The target is a transcriptional repressor from Thermoprotei.

Target sequence: MEQSEYKKIIDVLKRKGHKITPQRLEIIRVILTERYKHPSLDEILNKVRQRVETVSFSTLYSTIMMLEELNMLKTFEHGGRMRVEADTSPHINIIDTETGKVIDLYDEKLIKEIINKIRSKIGKDVNKLMVNVIVY

Starting nanobody, numbered sequentially along the chain: QVQLVESGGGLVQAGGSLRLSCAASGSTISSYLLGWYRQAPGKQRDFLAVISSSGKPYYADSVKGRFTISRDNAKNTAYLQMNSLKVEDTAVYYCAAMSPSTGEPDYWGQGTQVTVSS

Folding the sequences together gives this model.
């Protein structure tokens, strides 16, 4: 459930010595609530400000970068915007360039096959690999 | 404690370019997020750009494609390359250093004036 993931993230931040502020709590809540929409940083900020009006962009950006460094989310560029992928379960993002929609494909066998082939060609740690498929 | 000093401001004609520097002293800034802001007379301070400790940049829409933020941790310095300047870019430009633990600016520079003439 999202609430248990929320607590897990907060516990990790505490163990790493990061401050737990109302601003960061709301940022994390919005990221988890909106994760299947792959929101841009601007969209996250707008949502966060609905409940914590004073959140600055710098607070949002630093929180996003901190969570990415901890491997709790990934960022990617789409449509000239930095977007957040907070679903860390294995999947492929399919970006439909006509509609701008992002569709998640969950197929564990296919994903393992793709990752193994990519790993053999680039020799990189698959735990840090993000695969986006762009459909024209 | 960190002290930040901006330089590189001045008068430039519209369409021109300037490069701003932000030199840090007192301690290293390698672990800080670095940002650039500006403030025109009578207006609030506007966010322009930020760069993470690992060099990942993010830009406000108003400057995307025209401004480039960078950092050189060995020189303890951040930069803002400003191209295709417009009269509307006239402002005092500030750099800021933000601790990742707080997520808010801990230190600000004194500012450097940029004036873009038509």
């Amino acid at each position: 459930m999202e609430q248990s993931e929320y607590k897990k993230i907060i516990d990790v931040l505490k163990r790493k010595g990061h401050k737990i502020t109302p601003q960061r709590l709301e940022i994390i809540r919005v990221i988890l609530t909106e994760r299947y929409k792959h929101p841009s940083l601007d969209e996250i900020l707008n949502k966060v400000r609905q409940r914590v009006e004073t959140v600055s962009f710098s607070t949002l950006y630093s929180t996003i970068m901190m969570l990415e460094e901890l491997n709790m989310l990934k960022t990617f560029e789409h449509g000239g915007r930095m977007r957040v992928e907070a679903d860390t379960s294995p999947h492929i993002n399919i970006i439909d360039t006509e509609t701008g929609k992002v569709i998640d494909l969950y197929d564990e066998k296919l994903i393992k096959e793709i990752i193994n082939k990519i790993r053999s060609k680039i020799g990189k740690d698959v735990n840090k690999l993000m695969v986006n498929v762009i459909v024209y | 404690q960190v002290q930040l000093v901006e330089s590189g401001g001045g008068l430039v004609q519209a369409g021109g370019s300037l490069r701003l520097s932000c030199a840090a002293s007192g301690s290293t800034i390698s672990s800080y997020l670095l940002g650039w802001y500006r403030q025109a007379p009578g207006k609030q301070r506007d966010f322009l750009a930020v760069i993470s400790s690992s060099g990942k940049p993010y830009y406000a829409d108003s400057v995307k494609g025209r401004f480039t933020i960078s950092r050189d941790n060995a020189k303890n310095t951040a930069y803002l390359q400003m191209n295709s300047l417009k009269v509307e870019d006239t402002a005092v430009y500030y750099c800021a250093a933000m601790s990742p633990s707080t997520g808010e600016p801990d230190y600000w520079g004194q500012g450097t004036q940029v004036t873009v003439s038509s």

All structures and effects described here are computed, and none comes from experiment.

## Design 1: Positions 57 and 58

In the binder's CDR2, Pro57 goes to Val and Tyr58 to Asp. Pro57 only grazes target Tyr61 and Met82, whereas Tyr58 lies against target Leu41, Phe57, Tyr61 and Met82 and hydrogen-bonds to Asp42.

The variant is predicted to bind worse, so the starting design remains the current lead. No reliable binding pose emerges. Aspartate probably suits this site poorly, since it leaves a hydrophobic patch uncovered and brings negative charge near target Asp42.

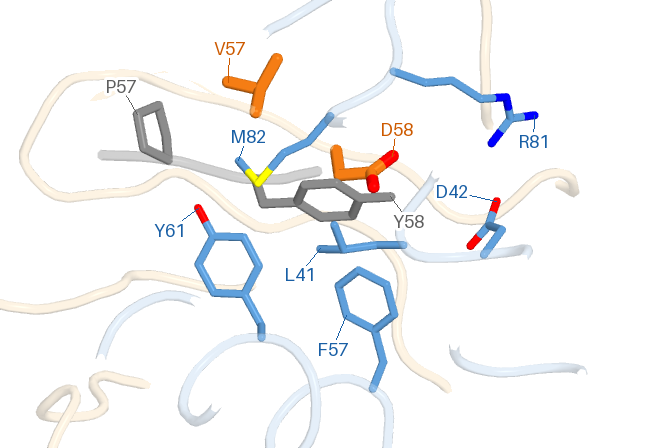
Tyr58 to Asp and Pro57 to Val near target Leu41, Asp42, Phe57, Tyr61 and Met82, with old side chains gray, new ones orange and target residues blue. Throughout, dashed lines are the polar contacts of just the one model drawn; a bond that most other predictions lack is treated as absent in the text.

## Design 2: Positions 33 and 58

Leu33 to Gln in CDR1 accompanies Tyr58 to Val. The leucine rests against target Tyr61 and Ser62, beside the patch that the tyrosine covers.

The modelled interaction gets weaker, and neither substitution is kept. The placement of the binder is again uncertain. Valine is hydrophobic but may be too short to replace a ring, although Gln33 could share the blame.

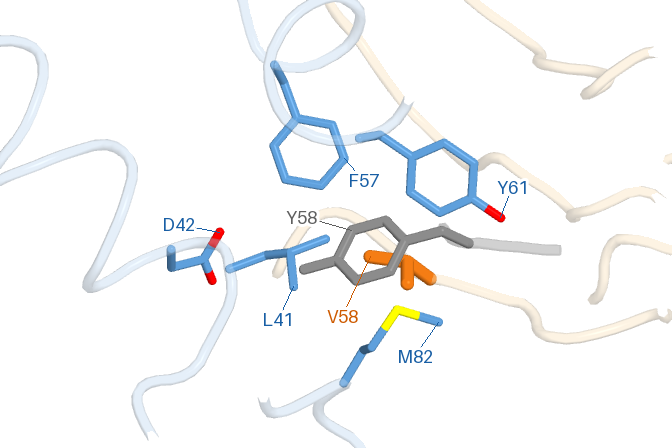
Tyr58 to Val, with target Leu41, Asp42, Phe57, Tyr61 and Met82.

## Design 3: Positions 52, 57 and 58

CDR2 receives Ser52 to Val, Pro57 to Gln and Tyr58 to Arg. Ser52 sits against target Met65, while the other two face target Tyr61 and Met82.

Together they are predicted to weaken binding and are discarded. There is no dependable pose to inspect. Arginine could in principle pair with target Asp42, but a flexible, charged chain is probably a poor cover for the hydrophobic residues around it.

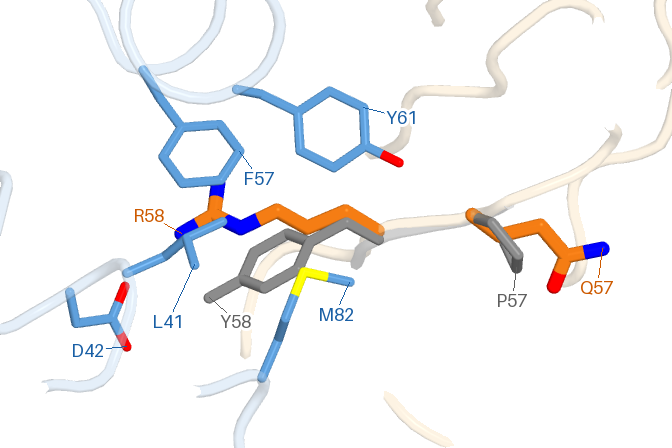
Tyr58 to Arg and Pro57 to Gln, laid onto the earlier design's pose, with target Leu41, Asp42, Phe57, Tyr61 and Met82.

## Design 4: Positions 33 and 103

Leu33 to Tyr enlarges the residue facing target Tyr61 and Ser62. Gly103 to Asp alters a CDR3 residue whose backbone hydrogen-bonds to target Thr59.

This design is predicted to bind worse, leaving the current lead in place. Its pose is unresolved. Either substitution might crowd the interface, and replacing glycine also restricts the shapes a loop can adopt.

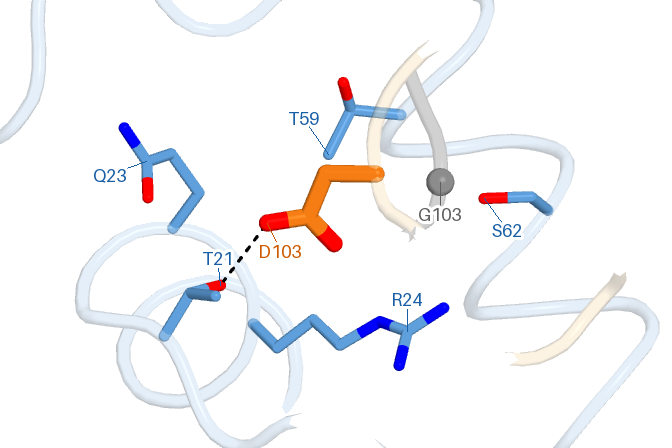
Gly103 to Asp, with target Thr21, Gln23, Arg24, Thr59 and Ser62.

## Design 5: Position 51

Ile51 to Val shortens a CDR2 residue that has no steady contact with the target.

Predicted binding is essentially unchanged, and Ile51 stays. Valine makes no steady contact either, which likely explains the indifference. Binder Lys64 is no longer close to the like charge of target Arg81, with no evident benefit.

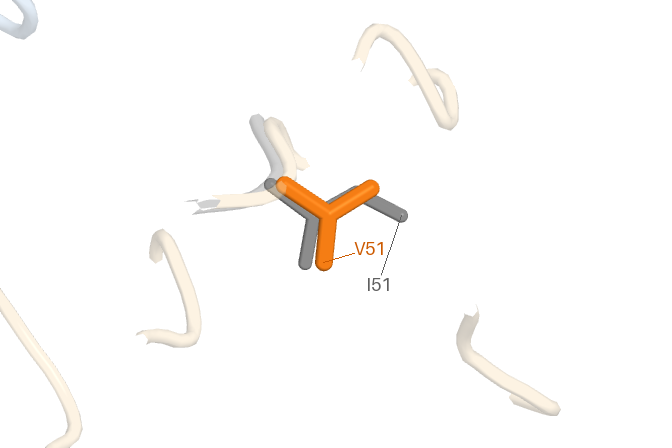
Ile51 to Val, with no target residue near enough to be drawn.

## Design 6: Positions 50 and 52

Val50 to Ile and Ser52 to Met enlarge two CDR2 residues, which lie against target Tyr61 and Met65, respectively.

The pair is predicted to weaken binding and is dropped. The model cannot place the binder with confidence. Methionine adds much more bulk than isoleucine does, so crowding near target Met65 is plausible, but this design cannot separate the two effects.

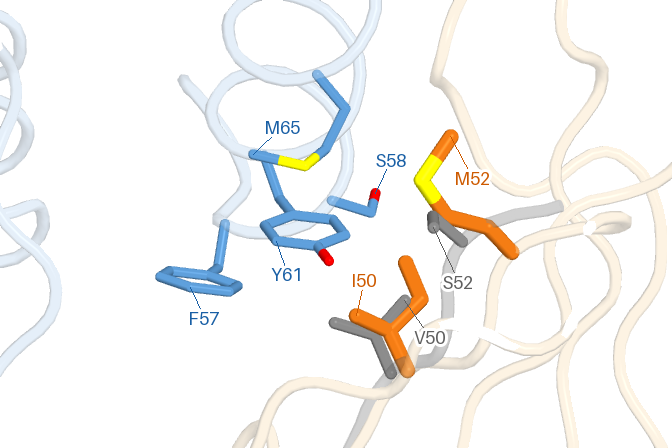
Val50 to Ile and Ser52 to Met, with target Phe57, Ser58, Tyr61 and Met65.

## Design 7: Positions 33 and 53

Leu33 to Asn puts a polar group opposite target Tyr61 and Ser62. Ser53 to Arg changes a CDR2 residue with no steady target contact.

The modelled interaction gets stronger, and this design becomes the current lead. Arg53 forms a salt bridge with target Glu69, while Asn33 only brushes the leucine's former partners. Binder Ser52 gains a backbone hydrogen bond to target Tyr61, and the Gly103 bond shifts from target Thr59 to Ser58. The new charge pair is the likeliest source of the gain, though it is not tested alone.

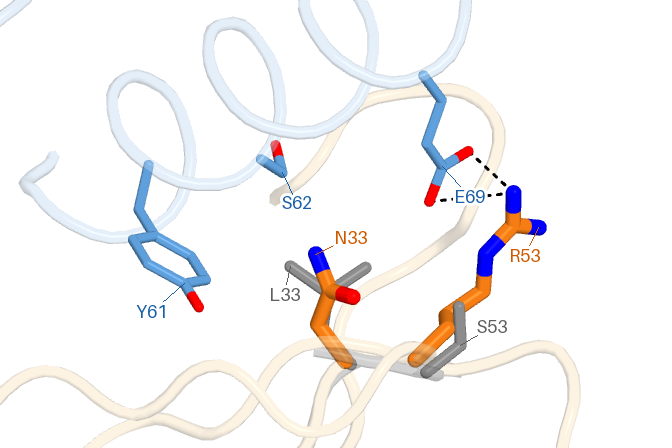
Leu33 to Asn and Ser53 to Arg, with target Tyr61, Ser62 and Glu69.

## Design 8: Positions 57, 58 and 103

The substitutions are Pro57 to Ala, Tyr58 to Lys and Gly103 to Asn. Pro57 makes little contact, Tyr58 still covers the patch around target Phe57, and the Gly103 backbone bonds to target Ser58.

The variant is predicted to bind far worse, and all three are set aside. No trustworthy pose is found. Every non-aromatic replacement of Tyr58 so far has coincided with this loss of pose, suggesting that the ring matters, although other substitutions always came with it.

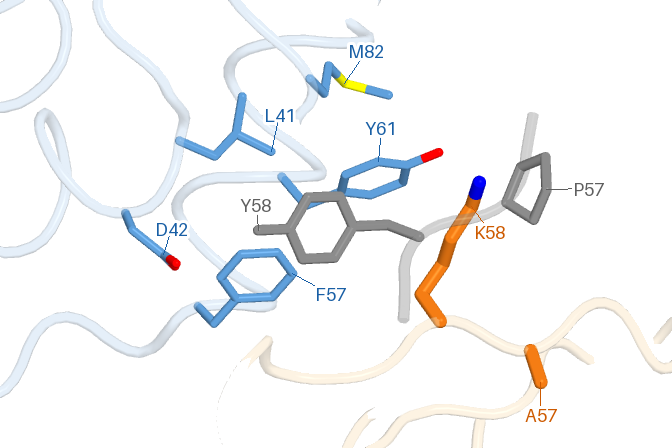
Tyr58 to Lys and Pro57 to Ala, with target Leu41, Asp42, Phe57, Tyr61 and Met82.

## Design 9: Positions 57 and 102

Pro57 to Ser is combined with Thr102 to Ile in CDR3. Both old residues touch the target lightly, Pro57 at Tyr61 and Met82, and Thr102 at Lys19, Arg24, Thr59 and Ser62.

The modelled interaction weakens, so the current lead stands. Ser57 keeps the proline's faint contacts, Ile102 grazes only target Arg24, and binder Lys56 loses its packing against target Met82. These small changes explain little. Proline may stiffen CDR2, or isoleucine may fit its polar surroundings poorly.

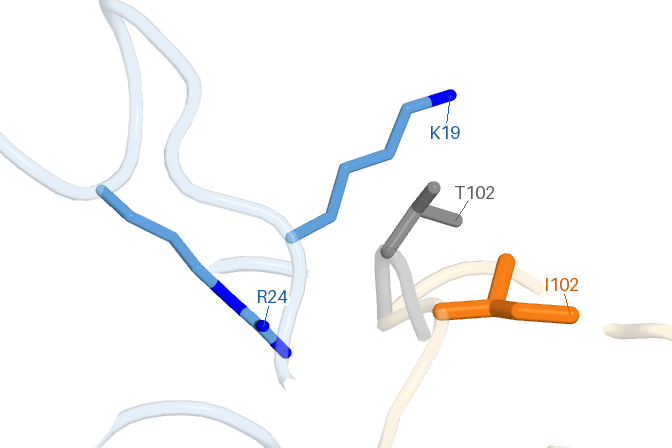
Thr102 to Ile, with target Lys19 and Arg24.

## Design 10: Position 50

Val50 to Ile now appears alone, adding one carbon to a side chain that rests against target Tyr61.

It is predicted to strengthen binding and joins the current lead. Ile50 reaches target Ser58 as well as Tyr61, probably filling a small gap. Binder Asn33 also gains a hydrogen bond to target Ser62, and Thr102 settles against target Lys19. This points to Met52 as the problem in design 6, although the surrounding sequence differs.

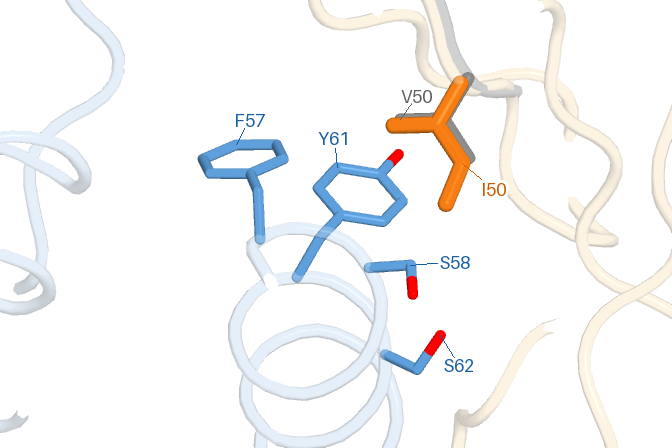
Val50 to Ile, with target Phe57, Ser58, Tyr61 and Ser62.

## Design 11: Positions 33, 58 and 98

This design carries Asn33 to Leu, Tyr58 to Trp and, in CDR3, Met98 to Ile. Asn33 hydrogen-bonds to target Ser62, Tyr58 covers the hydrophobic patch and bonds to target Asp42, and Met98 contacts target Ser58.

It is predicted to bind better, and all three enter the current lead. Leu33 again lies against target Tyr61 and Ser62, and Ile98 keeps the Ser58 contact. Trp58 retains target Leu41, Phe57 and Tyr61 and adds Leu60, giving up Met82 and the Asp42 bond. In CDR3, Pro100 and Gly103 gain backbone hydrogen bonds to target Arg24 and Thr59, respectively, while Thr102 loses its packing against target Lys19. Closer hydrophobic fit and a better seated loop may both contribute.

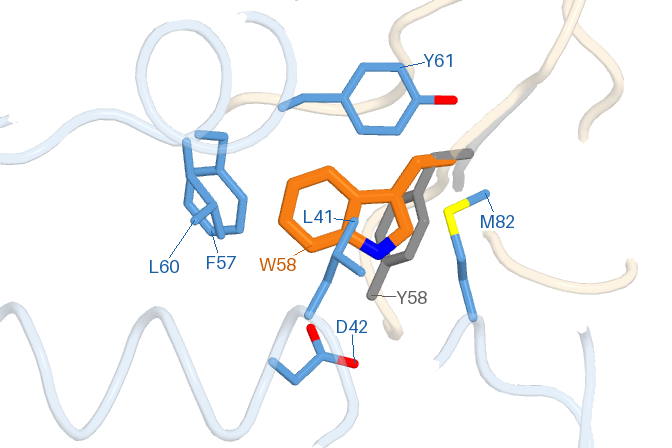
Tyr58 to Trp, with target Leu41, Asp42, Phe57, Leu60, Tyr61 and Met82.

## Design 12: Positions 51, 100 and 105

Ile51 to Val is joined by Pro100 to Lys and Pro105 to Ile in CDR3. Ile51 and Pro105 just graze target Tyr61 and Ser58, respectively, and the Pro100 backbone bonds to target Arg24.

The modelled interaction stays about the same, and none is adopted. Val51 still grazes target Tyr61, and Ile105 has no steady contact. Lys100 forms a salt bridge with target Glu69, but Arg53 loses its own, so one charge pair simply replaces another. New hydrogen bonds to target Asp42, Tyr61 and Ser62 appear to be offset by lost contacts with Lys19 and Met65.

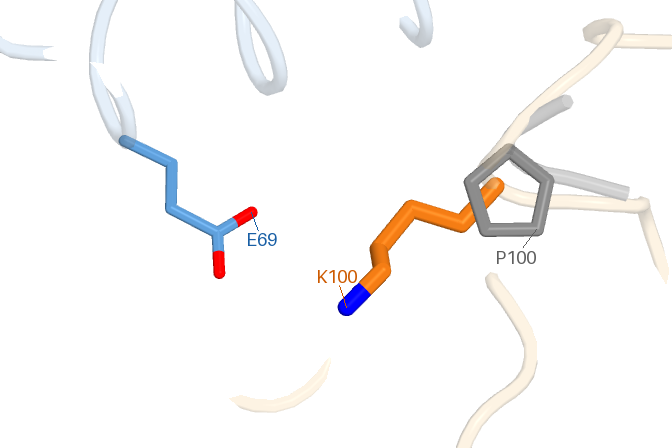
Pro100 to Lys, with target Glu69.

## Design 13: Positions 51, 53 and 103

Ile51 to Ser, Arg53 to Lys and Gly103 to Phe are made together. Ile51 lightly touches target Tyr61, Arg53 pairs with target Glu69, and the Gly103 backbone bonds to target Ser58 and Thr59.

Predicted binding becomes much weaker, and the current lead is retained. Ser51 keeps its light contact, but the shorter Lys53 scarcely reaches target Glu69. Phe103 presses against target Arg24, Ser62, Thr63 and Met66, while binder Pro100 and Ser101 lose their backbone bonds to target Arg24 and Lys19. The ring may displace the loop, and the lost salt bridge probably adds to the cost.

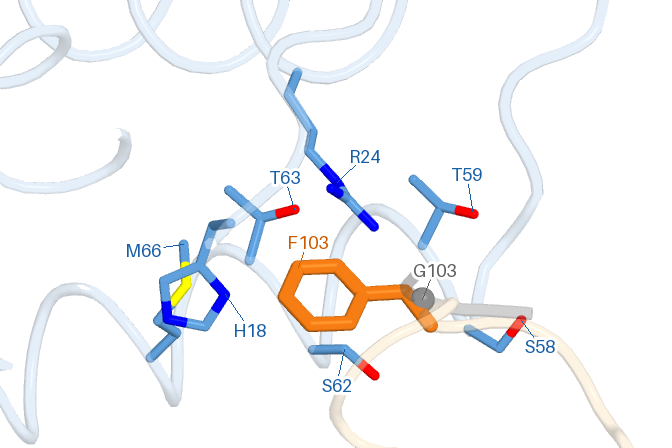
Gly103 to Phe, with target Arg24, Ser58, Thr59, Ser62, Thr63 and Met66.

## Design 14: Positions 52 and 104

Ser52 to Thr adds a methyl group beside target Met65. Glu104 to Tyr replaces a CDR3 residue that hydrogen-bonds to target Ser56 and Thr59.

The combination is predicted to weaken binding greatly and is not carried forward. It yields no reliable pose. Tyrosine is unlikely to reproduce the carboxylate's bonds to two hydroxyl-bearing residues. Position 52 may also be cramped, since Val, Met and Thr there all accompany an uncertain pose.

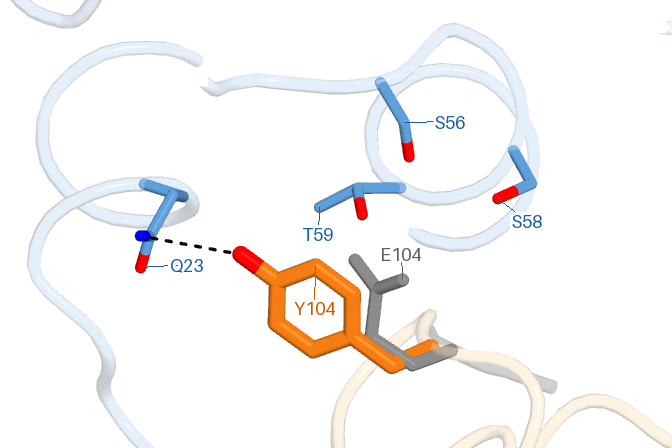
Glu104 to Tyr, with target Gln23, Ser56, Ser58 and Thr59.

## Design 15: Position 101

Ser101 to Trp changes a CDR3 residue whose backbone hydrogen-bonds to target Arg24 and to the backbone of target Lys19.

This variant is predicted to bind worse, so serine stays. Trp101 lies against target His18 and keeps the Arg24 bond, but loses the one to Lys19. The large ring probably shifts the backbone, at a cost its new contact does not repay.

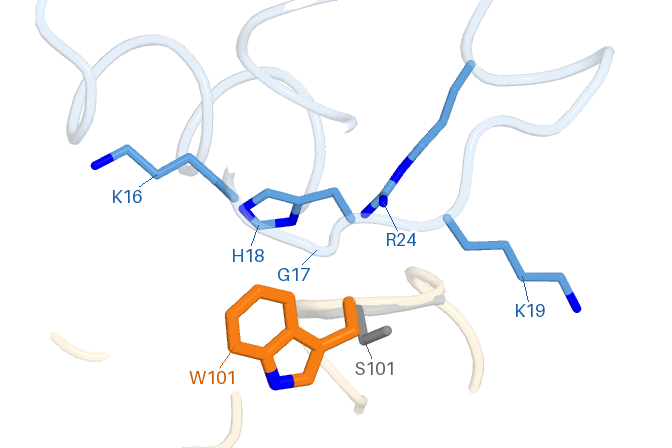
Ser101 to Trp, with target Gly17, His18, Lys19 and Arg24.

## Design 16: Position 58

Trp58 to Tyr restores the starting residue. The tryptophan covers target Leu41, Phe57, Leu60 and Tyr61.

Predicted binding hardly changes, and the current lead keeps Trp58. Tyrosine gives up target Leu60 but recovers Met82 and the Asp42 hydrogen bond, and binder Thr102 again rests against target Lys19. The two rings seem interchangeable, so the gain in design 11 more likely comes from Leu33, Ile98 or both.

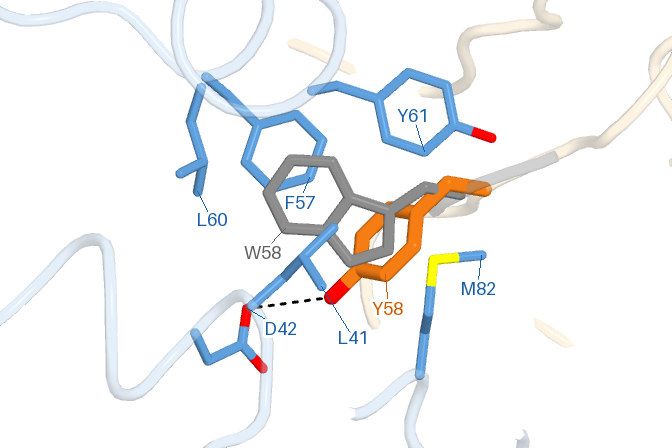
Trp58 to Tyr, with target Leu41, Asp42, Phe57, Leu60, Tyr61 and Met82.

## What the target asks of a binder

Design 11 is the best overall. It has a confidently modelled interface and is predicted to bind far better than the start, from which it differs by Val50 to Ile, Ser53 to Arg, Tyr58 to Trp and Met98 to Ile.

Final sequence: QVQLVESGGGLVQAGGSLRLSCAASGSTISSYLLGWYRQAPGKQRDFLAIISRSGKPWYADSVKGRFTISRDNAKNTAYLQMNSLKVEDTAVYYCAAISPSTGEPDYWGQGTQVTVSS

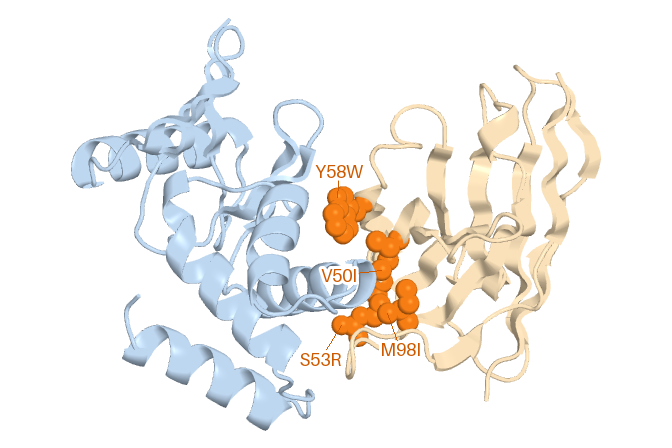
The final complex, with the target pale blue, the binder pale orange and side chains that differ from the start as orange spheres.

The predictions favor a hydrophobic center around target Phe57 and Tyr61. It takes Tyr or Trp at binder position 58 and Ile at 50, supported by Leu33, Ile98 and the framework residue Phe47.

Around that center they favor complementary charges, with binder Arg53 paired to target Glu69. The salt bridges from binder Lys56 to target Glu68 and from binder Asp61 to target Arg81 are present in both the starting and final models, but are never tested by substitution.

In CDR3, they favor a small Ser101 and Gly103, whose backbones bond to target Lys19, Arg24, Ser58 and Thr59, and Glu104 to meet target Ser56 and Thr59.

They disfavor non-aromatic residues at binder position 58, anything larger than serine at 52, and added bulk at 101 or 103. Of these warnings, only that against Trp101 rests on a single substitution, and the others are inferred from combinations.